The target is an LD-carboxypeptidase from Bacteroidota.

Target sequence: MQLPPYVKSGDLVSISAPTRWVDPEDIQNFVSFLEQEGLQTMTGSIFTRHHQFAGEDKDRLDDLQQMLDHPDIRAIFCARGGYGIIRLLSKIDLKGFAEHPKWVIGFSDITALHAFLQMRIGVASIHAAMPYTLRDVTDADDSAVSSLFGILKGELPTYTVPANPLNRKGKGSGILLGGNLSVLYSLTGTLFQFPTRGAILFLEDVDEYLYHIDRMMQNLKLAGMLENLAGLVVGGLTDMHDNEVPFGMDAAEIIRSAVEEFDFPVCFDFPAGHVEGNMAMVLGRQVSMEVNQDGSQLDYID

Starting minibinder sequence: GLDELYAAVRPYVDPSLADDLKEFFLLFKLEDFSKQSKEETQAHIAFLLHNFFQEEQKPEIDRLIAKYI

This is the structural model for those sequences.
């Protein structure tokens, strides 16, 4: 995949709200981090509301579109997740973005935007904590903050993860793809479905019923998306719900069971997703993965 | 180059995706591949085109990518 240019002091960056609404106080700590990095910030028209959204579809699209087209913006920070990206995808024009590639940054519902950029023009993007999720974070050394700004400067992290009993040992290498399981699942059968053959697939989710986690994993299997993975990296599985009659497995056990028939390495408790210290990752880069008795390691290799 | 590849793969695509395929190739012309090897450029194009074609068509698409890129 093509990598956008590094971000450096003095560069222009922007904050977009393509999904749920935010207030100025929700993003001010993040703006302070941008200023500490010496960046100039453009916030767009992001404080409007239409029900749960940061404006009507046209408002959110127009604001995002101007940033995608902007010749000088080096990074677009998506302020919040929630829902709304899939409503915009068919209307986004990528001609300006293709001429002036820039980092698109976020997680959760932003998974749909990552998939769109990667599958339409093959430009890498960043899974990272968002201004809203960092609204109470003031420490620049927080791993979510420091990993993000490190990546933007070209300083790639090494990921070391403690052993988990559900892990499957092995080694693999491939393009790092994925994000939120529910969002990725919703793209199955579209042009924005990830081509997962030979990939390292990253999955995380939040606020789901256990049976729905299983349904989504079985759907990915039926779609051929779990076949021939180079590896599976499972991040946060938080705020899960069970039925009155229990499903009988937790979310991690469900995922591990769904991939039992394959032989690729599997890492659980990866420090990314809807968790504290959500580590930033470059989606679309080549990575190597090793899982052994001591834990797991993920490294960029391109 | 890319015009020859587009002409070669277009007959294989489902008519419902024909406009999307055309737009895809127009966007490719705007990308700068000068920092990638020939093999990396071919892999990039193959990655992006796979969802336009059926699994049994992909070997021929990959052969055409290798021929024209």
């Amino acid at each position: 995949m093509q990598l956008p240019p590094y971000v450096k002091s003095g560069d222009l960056v922007s904050i977009s709200a393509p999904t749920r609404w935010v207030d100025p106080e929700d993003i001010q700590n993040f703006v302070s981090f941008l200023e500490q990095e010496g960046l100039q910030t453009m916030t767009g028209s992001i404080f409007t509301r239409h029900h749960q959204f940061a404006g009507e579809d046209k408002d959110r699209l127009d604001d995002l579109q101007q940033m995608l087209d902007h010749p000088d913006i080096r990074a677009i920070f998506c302020a919040r997740g929630g829902y709304g990206i899939i409503r915009l995808l068919s209307k986004i024009d990528l001609k300006g973005f293709a001429e002036h590639p820039k980092w698109v940054i976020g997680f959760s519902d932003i998974t749909a935007l990552h998939a769109f950029l990667q599958m339409r023009i093959g430009v890498a993007s960043i899974h990272a904590a968002m201004p809203y999720t960092l609204r109470d974070v003031t420490d620049a050394d927080d791993s979510a903050v420091s990993s993000l700004f490190g990546i933007l400067k070209g300083e790639l992290p090494t990921y070391t993860v403690p052993a988990n009993p559900l892990n499957r040992k092995g080694k693999g290498s491939g393009i790092l793809l994925g994000g939120n399981l529910s969002v990725l699942y919703s793209l199955t059968g579209t042009l924005f479905q990830f081509p997962t053959r030979g990939a390292i697939l990253f999955l995380e989710d939040v606020d789901e019923y256990l049976y729905h986690i299983d349904r989504m994993m079985q759907n990915l299997k039926l779609a051929g998306m779990l076949e021939n993975l180079a590896g599976l990296v499972v991040g946060g599985l938080t705020d899960m719900h069970d039925n009155e009659v229990p499903f009988g497995m937790d979310a991690a056990e469900i995922i591990r069971s769904a991939v039992e028939e394959f032989d690729f390495p599997v890492c659980f408790d990866f420090p990314a997703g809807h968790v504290e210290g959500n580590m930033a990752m470059v989606l679309g880069r080549q990575v190597s993965m090793e899982v052994n008795q001591d834990g797991s390691q993920l490294d960029y290799i391109d | 180059g890319l015009d020859e590849l587009y002409a070669a793969v277009r007959p294989y695509v489902d008519p419902s995706l024909a406009d999307d395929l055309k737009e895809f190739f127009l966007l490719f012309k705007l990308e700068d591949f000068s920092k990638q090897s020939k093999e990396e450029t071919q892999a990039h194009i193959a990655f992006l085109l796979h969802n336009f074609f059926q699994e049994e068509q992909k070997p021929e698409i990959d052969r055409l990518i290798a021929k024209y890129i």

All structures and binding effects described here were predicted by a model rather than measured, so experiments could tell a different story.

## Mutant 1: L27->Y

L27, in the binder's second helix, rested against target residues L94, K95 and I121. With tyrosine in its place, the mutant came out behind the starting design in the prediction.

The model could no longer place the binder on the target with confidence. Leucine probably suited the greasy surface formed by L94, I121 and the hydrocarbon stem of K95, where a longer, rigid ring with a polar tip would be hard to fit. The starting sequence remained the working design.

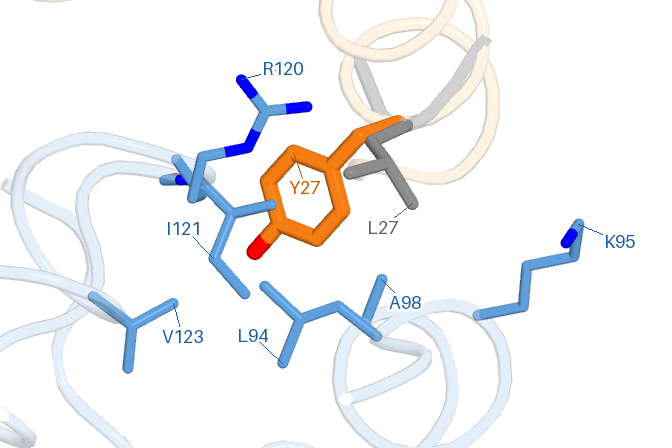
L27->Y overlaid on the starting pose near target L94, K95, A98, R120, I121 and V123, with the old side chain gray, the new one orange and target residues blue. Here and below, any dashes link polar atoms that lie close in one sampled model; the text goes by what most predictions agree on, which may be fewer bonds.

## Mutant 2: F24->L

Also in helix 2, the binder's F24 only grazed target R120. The prediction put the leucine mutant behind the working design, and the change was dropped.

No reliable bound arrangement emerged. Such a marginal contact with R120 did not explain the result.

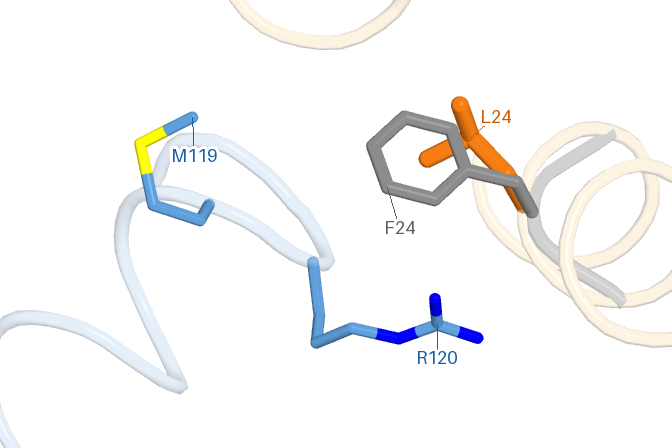
F24->L overlaid on the starting pose, beside target M119 and R120.

## Mutant 3: L30->A

Binder L30, at the end of helix 2, lay against K95 and A98 on a target helix. Trimming it to alanine left the mutant behind in the prediction, so leucine stayed.

The binder's position on the target became uncertain. Alanine is comfortable in helices, which made lost reach a likelier cause than a damaged fold: a methyl group covers much less nonpolar surface than leucine does.

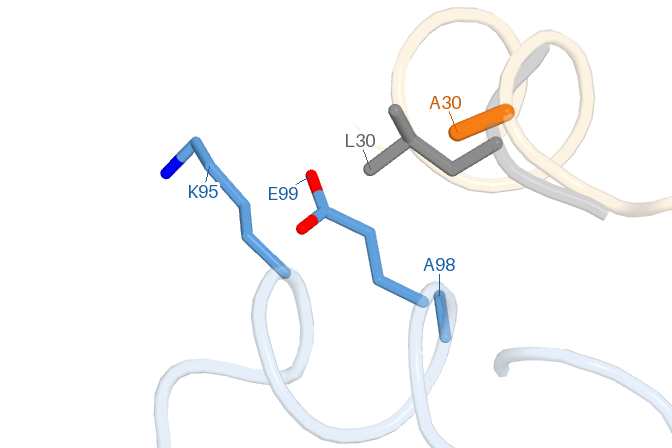
L30->A superimposed on the starting pose, with target K95, A98 and E99.

## Mutant 4: L48->H

From the binder's third helix, L48 touched target M119, I121 and G122. The histidine version came out behind in the prediction and was not kept.

It gave no trustworthy model of the complex. Histidine has a flat ring with nitrogens that need hydrogen-bond partners when buried, and both its shape and its polarity may have been a poor match for this largely nonpolar spot.

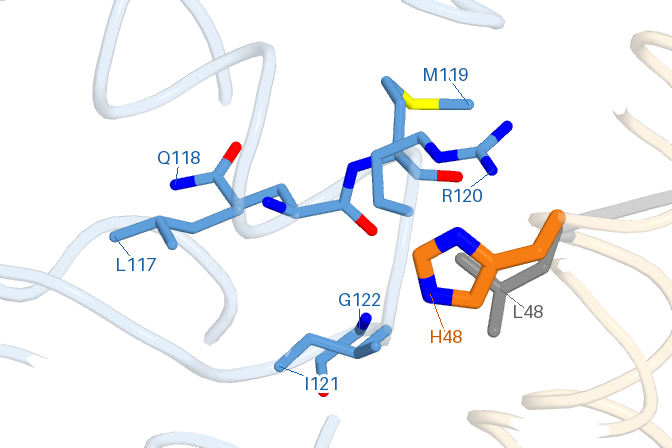
L48->H laid onto the starting pose, next to target residues L117 through G122.

## Mutant 5: L48->V

The same leucine, in contact with target M119, I121 and G122, was changed to valine. This mutant came out far ahead in the prediction and became the working design.

Of those partners, V48 kept only I121. Its binder neighbor F47 gained contacts with target Q118 and I175, while the salt bridge from binder E23 to target R120 disappeared. A shorter side chain that was still hydrophobic may have let helix 3 settle more snugly, improving the fit of F47 even as position 48 itself touched less.

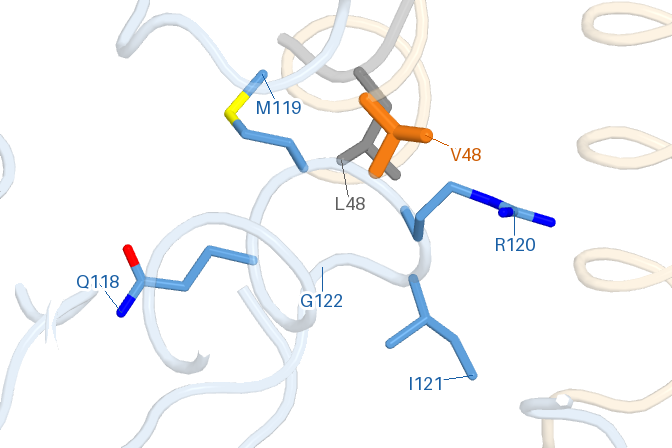
L48->V with target Q118, M119, R120, I121 and G122.

## Mutant 6: N51->M

N51, in binder helix 3, hydrogen-bonded to the backbone of target L191 and Q193 and also leaned on L191. Methionine put the mutant far behind the working design in the prediction, and asparagine was retained.

The model found no convincing way to dock this mutant. Exposed backbone in a loop offers polar groups that a short amide can pair with. Methionine is longer and cannot replace that chemistry, so it probably crowded the loop or shielded those groups from water without compensation.

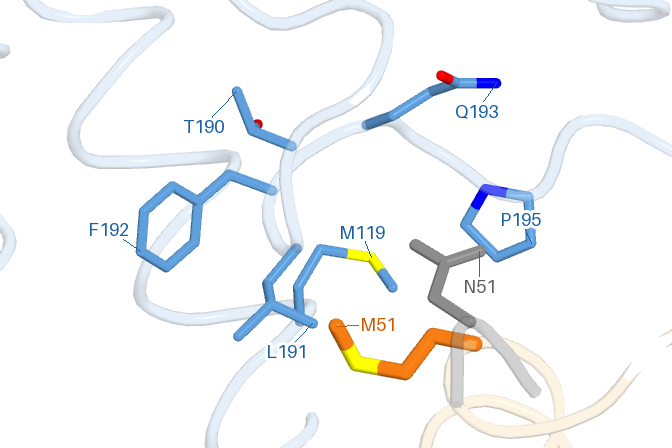
N51->M among target M119, T190, L191, F192, Q193 and P195.

## Mutant 7: F24->Y

In the working design, binder F24 now sat against target R120. Changing it to tyrosine, which adds only a hydroxyl, gave a mutant that came out far behind in the prediction and was discarded.

The binding mode was too uncertain to read new contacts from. There may have been no room for a longer aromatic side chain here, or no partner for its hydroxyl.

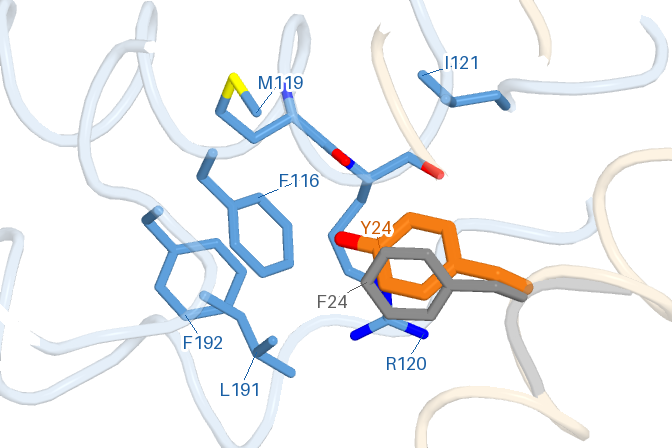
F24->Y overlaid on the working design's pose, with target F116, M119, R120, I121, L191 and F192.

## Mutant 8: L30->Y

Binder L30, whose target partners at this stage were K95 and E99, was changed to tyrosine. In the prediction, the mutant fell far behind, leaving the working design as it was.

No dependable complex was modelled. Since alanine had also lost ground, the position seemed to need a particular size and shape, with leucine lying along the stems of K95 and E99 more easily than a broad ring could.

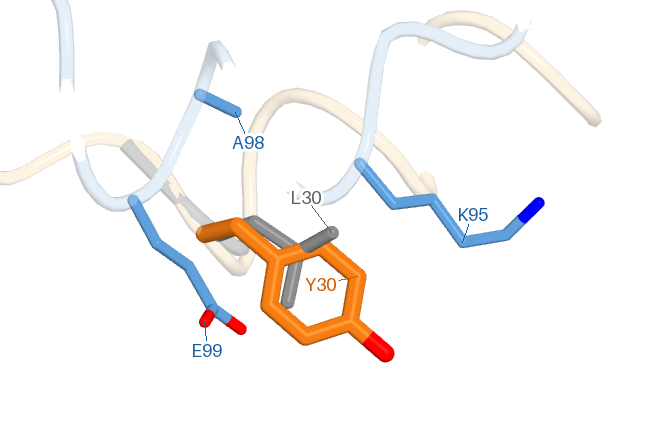
L30->Y laid onto the working design's pose, facing target K95, A98 and E99.

## Mutant 9: L30->P

Here proline replaced the same binder leucine, next to target K95 and E99. The mutant came out far behind in the prediction, so L30 was carried forward.

The model could not settle on a placement. Proline lacks the backbone NH used in helical hydrogen bonding, so it may have distorted the end of helix 2 in addition to removing leucine's reach.

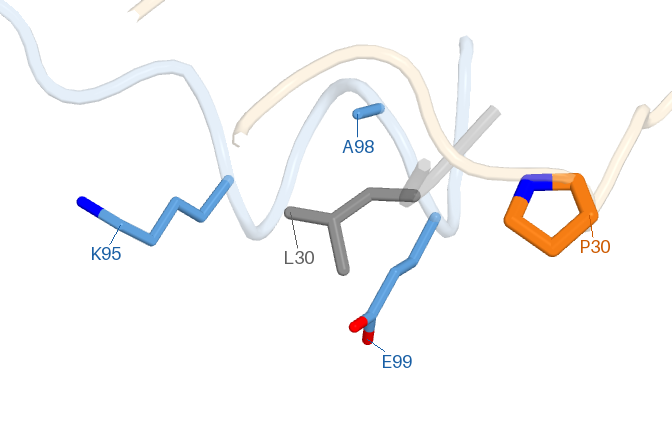
L30->P superimposed on the working design's pose, near target K95, A98 and E99.

## Mutant 10: L17->R

L17, early in binder helix 2, made a hydrophobic contact with L191 in a target loop. The prediction placed the arginine mutant far behind, and it was set aside.

R17 still touched L191. Binder E23 even regained its salt bridge to target R120, and binder H44 added a hydrogen bond to the backbone of target G122, so the contacts alone did not explain the loss. One plausible cost was pulling a charged group partly out of water to sit beside a leucine.

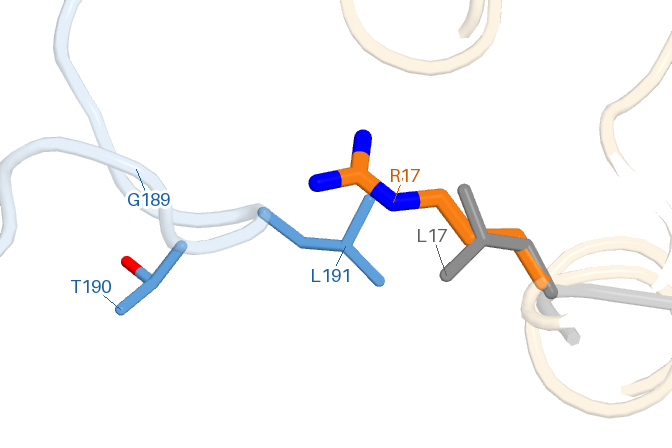
L17->R beside target G189, T190 and L191.

## Mutant 11: E31->M

Binder E31, in the loop after helix 2, lay against target I121. With methionine there, the mutant came out far ahead in the prediction, and the working design became L48->V + E31->M.

M31 contacted target Q2 and A98. Elsewhere, binder F28 reached target I121, and binder H44 touched target M1 and hydrogen-bonded to the G122 backbone. Replacing a carboxylate near hydrophobic surface with a flexible, nonpolar side chain probably made this region easier to bury. Binder N51 lost its contact with L191 and its hydrogen bonds to the target loop, which suggested that gains elsewhere could outweigh them.

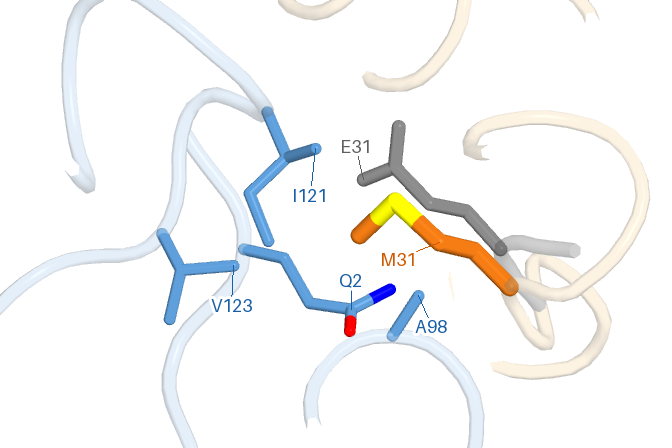
E31->M with target Q2, A98, I121 and V123.

## Mutant 12: L26->E

L26 belonged to binder helix 2 but had no consistent contact with the target. The glutamate mutant came out about level with the working design in the prediction, and the change was not adopted.

E26 found no regular partner on the target either. The position probably pointed toward solvent, where a charge could be tolerated despite being next in sequence to the interface residue L27.

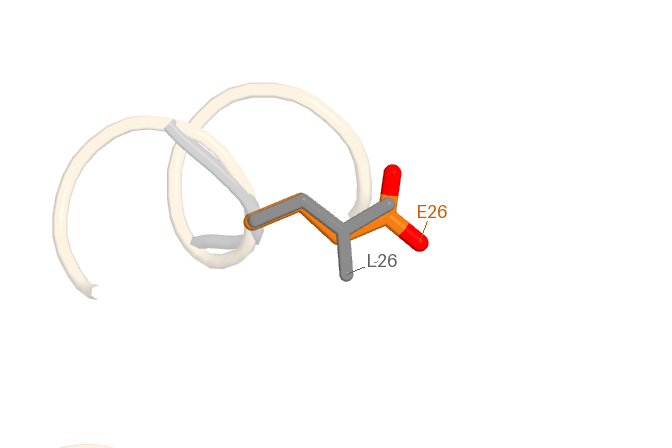
L26->E, with no target residue near enough to be drawn.

## Mutant 13: Q36->M

Q36, in the loop leading to binder helix 3, both touched and hydrogen-bonded to target Q2. Swapping it for methionine sent the mutant far behind in the prediction, so glutamine stayed.

M36 remained against Q2 but lacked the hydrogen bond. Binder H44 gained a bond to the Q2 backbone while losing target M1, and binder F28 came away from target I121. Glutamine and methionine are similar in size, which pointed to the polar amide as the useful feature.

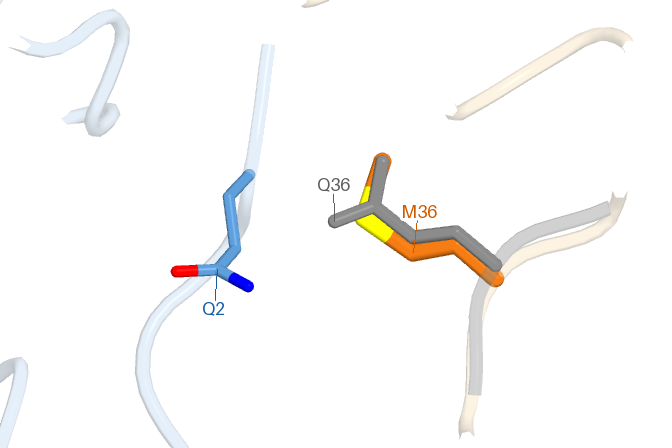
Q36->M next to target Q2.

## Mutant 14: L27->M

Binder L27, still nestled against target L94, K95 and I121, was changed to methionine. This mutant came out behind in the prediction and was not carried forward.

M27 had the same partners, and binder E23 formed a salt bridge with target K95. However, binder Q36 lost its close packing with target Q2, as did binder F47 with target Q118. Taken with the tyrosine result, this suggested that leucine's compact, branched shape mattered as well as its hydrophobicity.

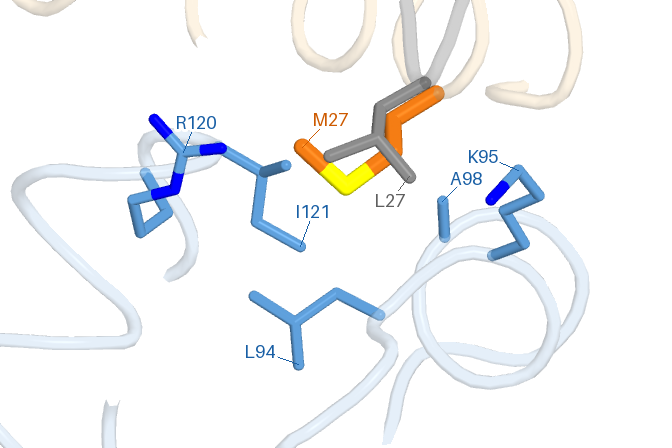
L27->M among target L94, K95, A98, R120 and I121.

## Mutant 15: F24->V

Binder F24 was once more only brushing target R120. With valine there, the mutant came out ahead in the prediction, and the change joined the working design.

V24 itself hardly reached R120. Around it, binder L27 gained contact with target R120, binder M31 with target I121, and binder N51 recovered a hydrogen bond to the target L191 backbone. Binder F28 lost I121, and binder H44 lost M1 and its bond to G122. Because leucine and tyrosine had both fallen behind, valine's smaller size may have let the neighbors reseat, although those mutants were made on earlier working designs.

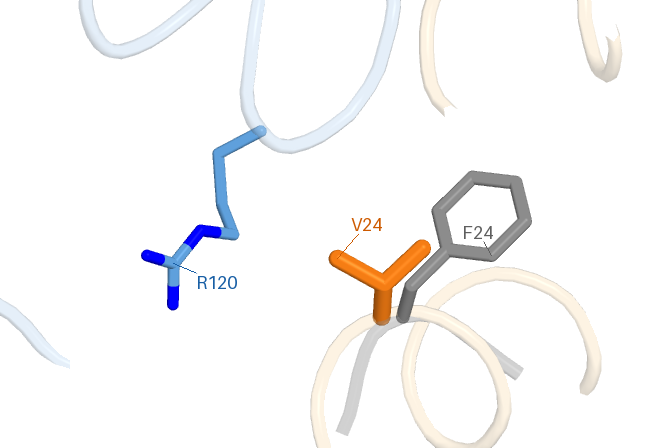
F24->V beside target R120.

## The final design and what the predictions favored

The best design overall was F24->V + E31->M + L48->V. It came out far ahead of the starting design in the prediction, with a confidently modelled interface.

Final sequence: GLDELYAAVRPYVDPSLADDLKEVFLLFKLMDFSKQSKEETQAHIAFVLHNFFQEEQKPEIDRLIAKYI

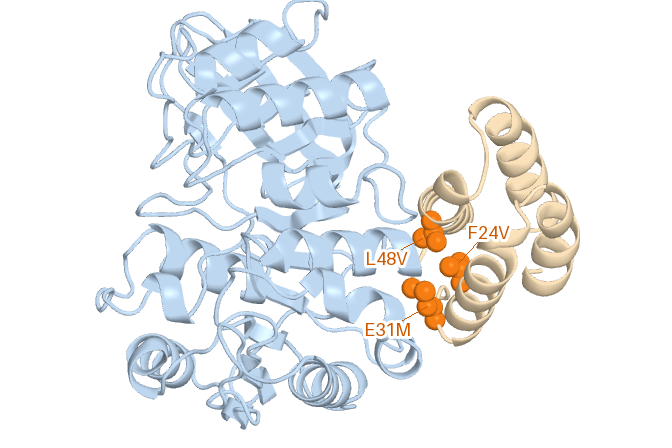
The whole final complex, with the target pale blue, the binder pale orange and the side chains of F24->V + E31->M + L48->V as orange spheres.

The predictions favored a hydrophobic center with closely fitted side chains. Binder L27 covered target L94, K95, R120 and I121, L30 lay along K95 and E99, and M31 reached Q2, A98 and I121. In helix 3, a small nonpolar V48 met target R120 and I121, while F47, which was never varied, spread over M1, Q118, M119, I175, L177 and P195. Binder L17 and F52 covered target L191, and valine was the preferred residue among those tried at binder position 24.

Around that center, the predictions favored amides at binder Q36, facing target Q2, and at N51, facing the backbone of target L191 and Q193. The final model also had salt bridges from binder D20 and E23 to target R120 and from E55 to R197, plus hydrogen bonds from binder H44 to the I121 backbone and from the binder D32 backbone to Q2, though no mutant tested these directly.

For predicted binding, the things to avoid in the binder were arginine at 17, glutamate at 31, histidine at 48, leucine or tyrosine at 24, and methionine in place of either amide. At 27 and 30, leucine was favored over every replacement tried.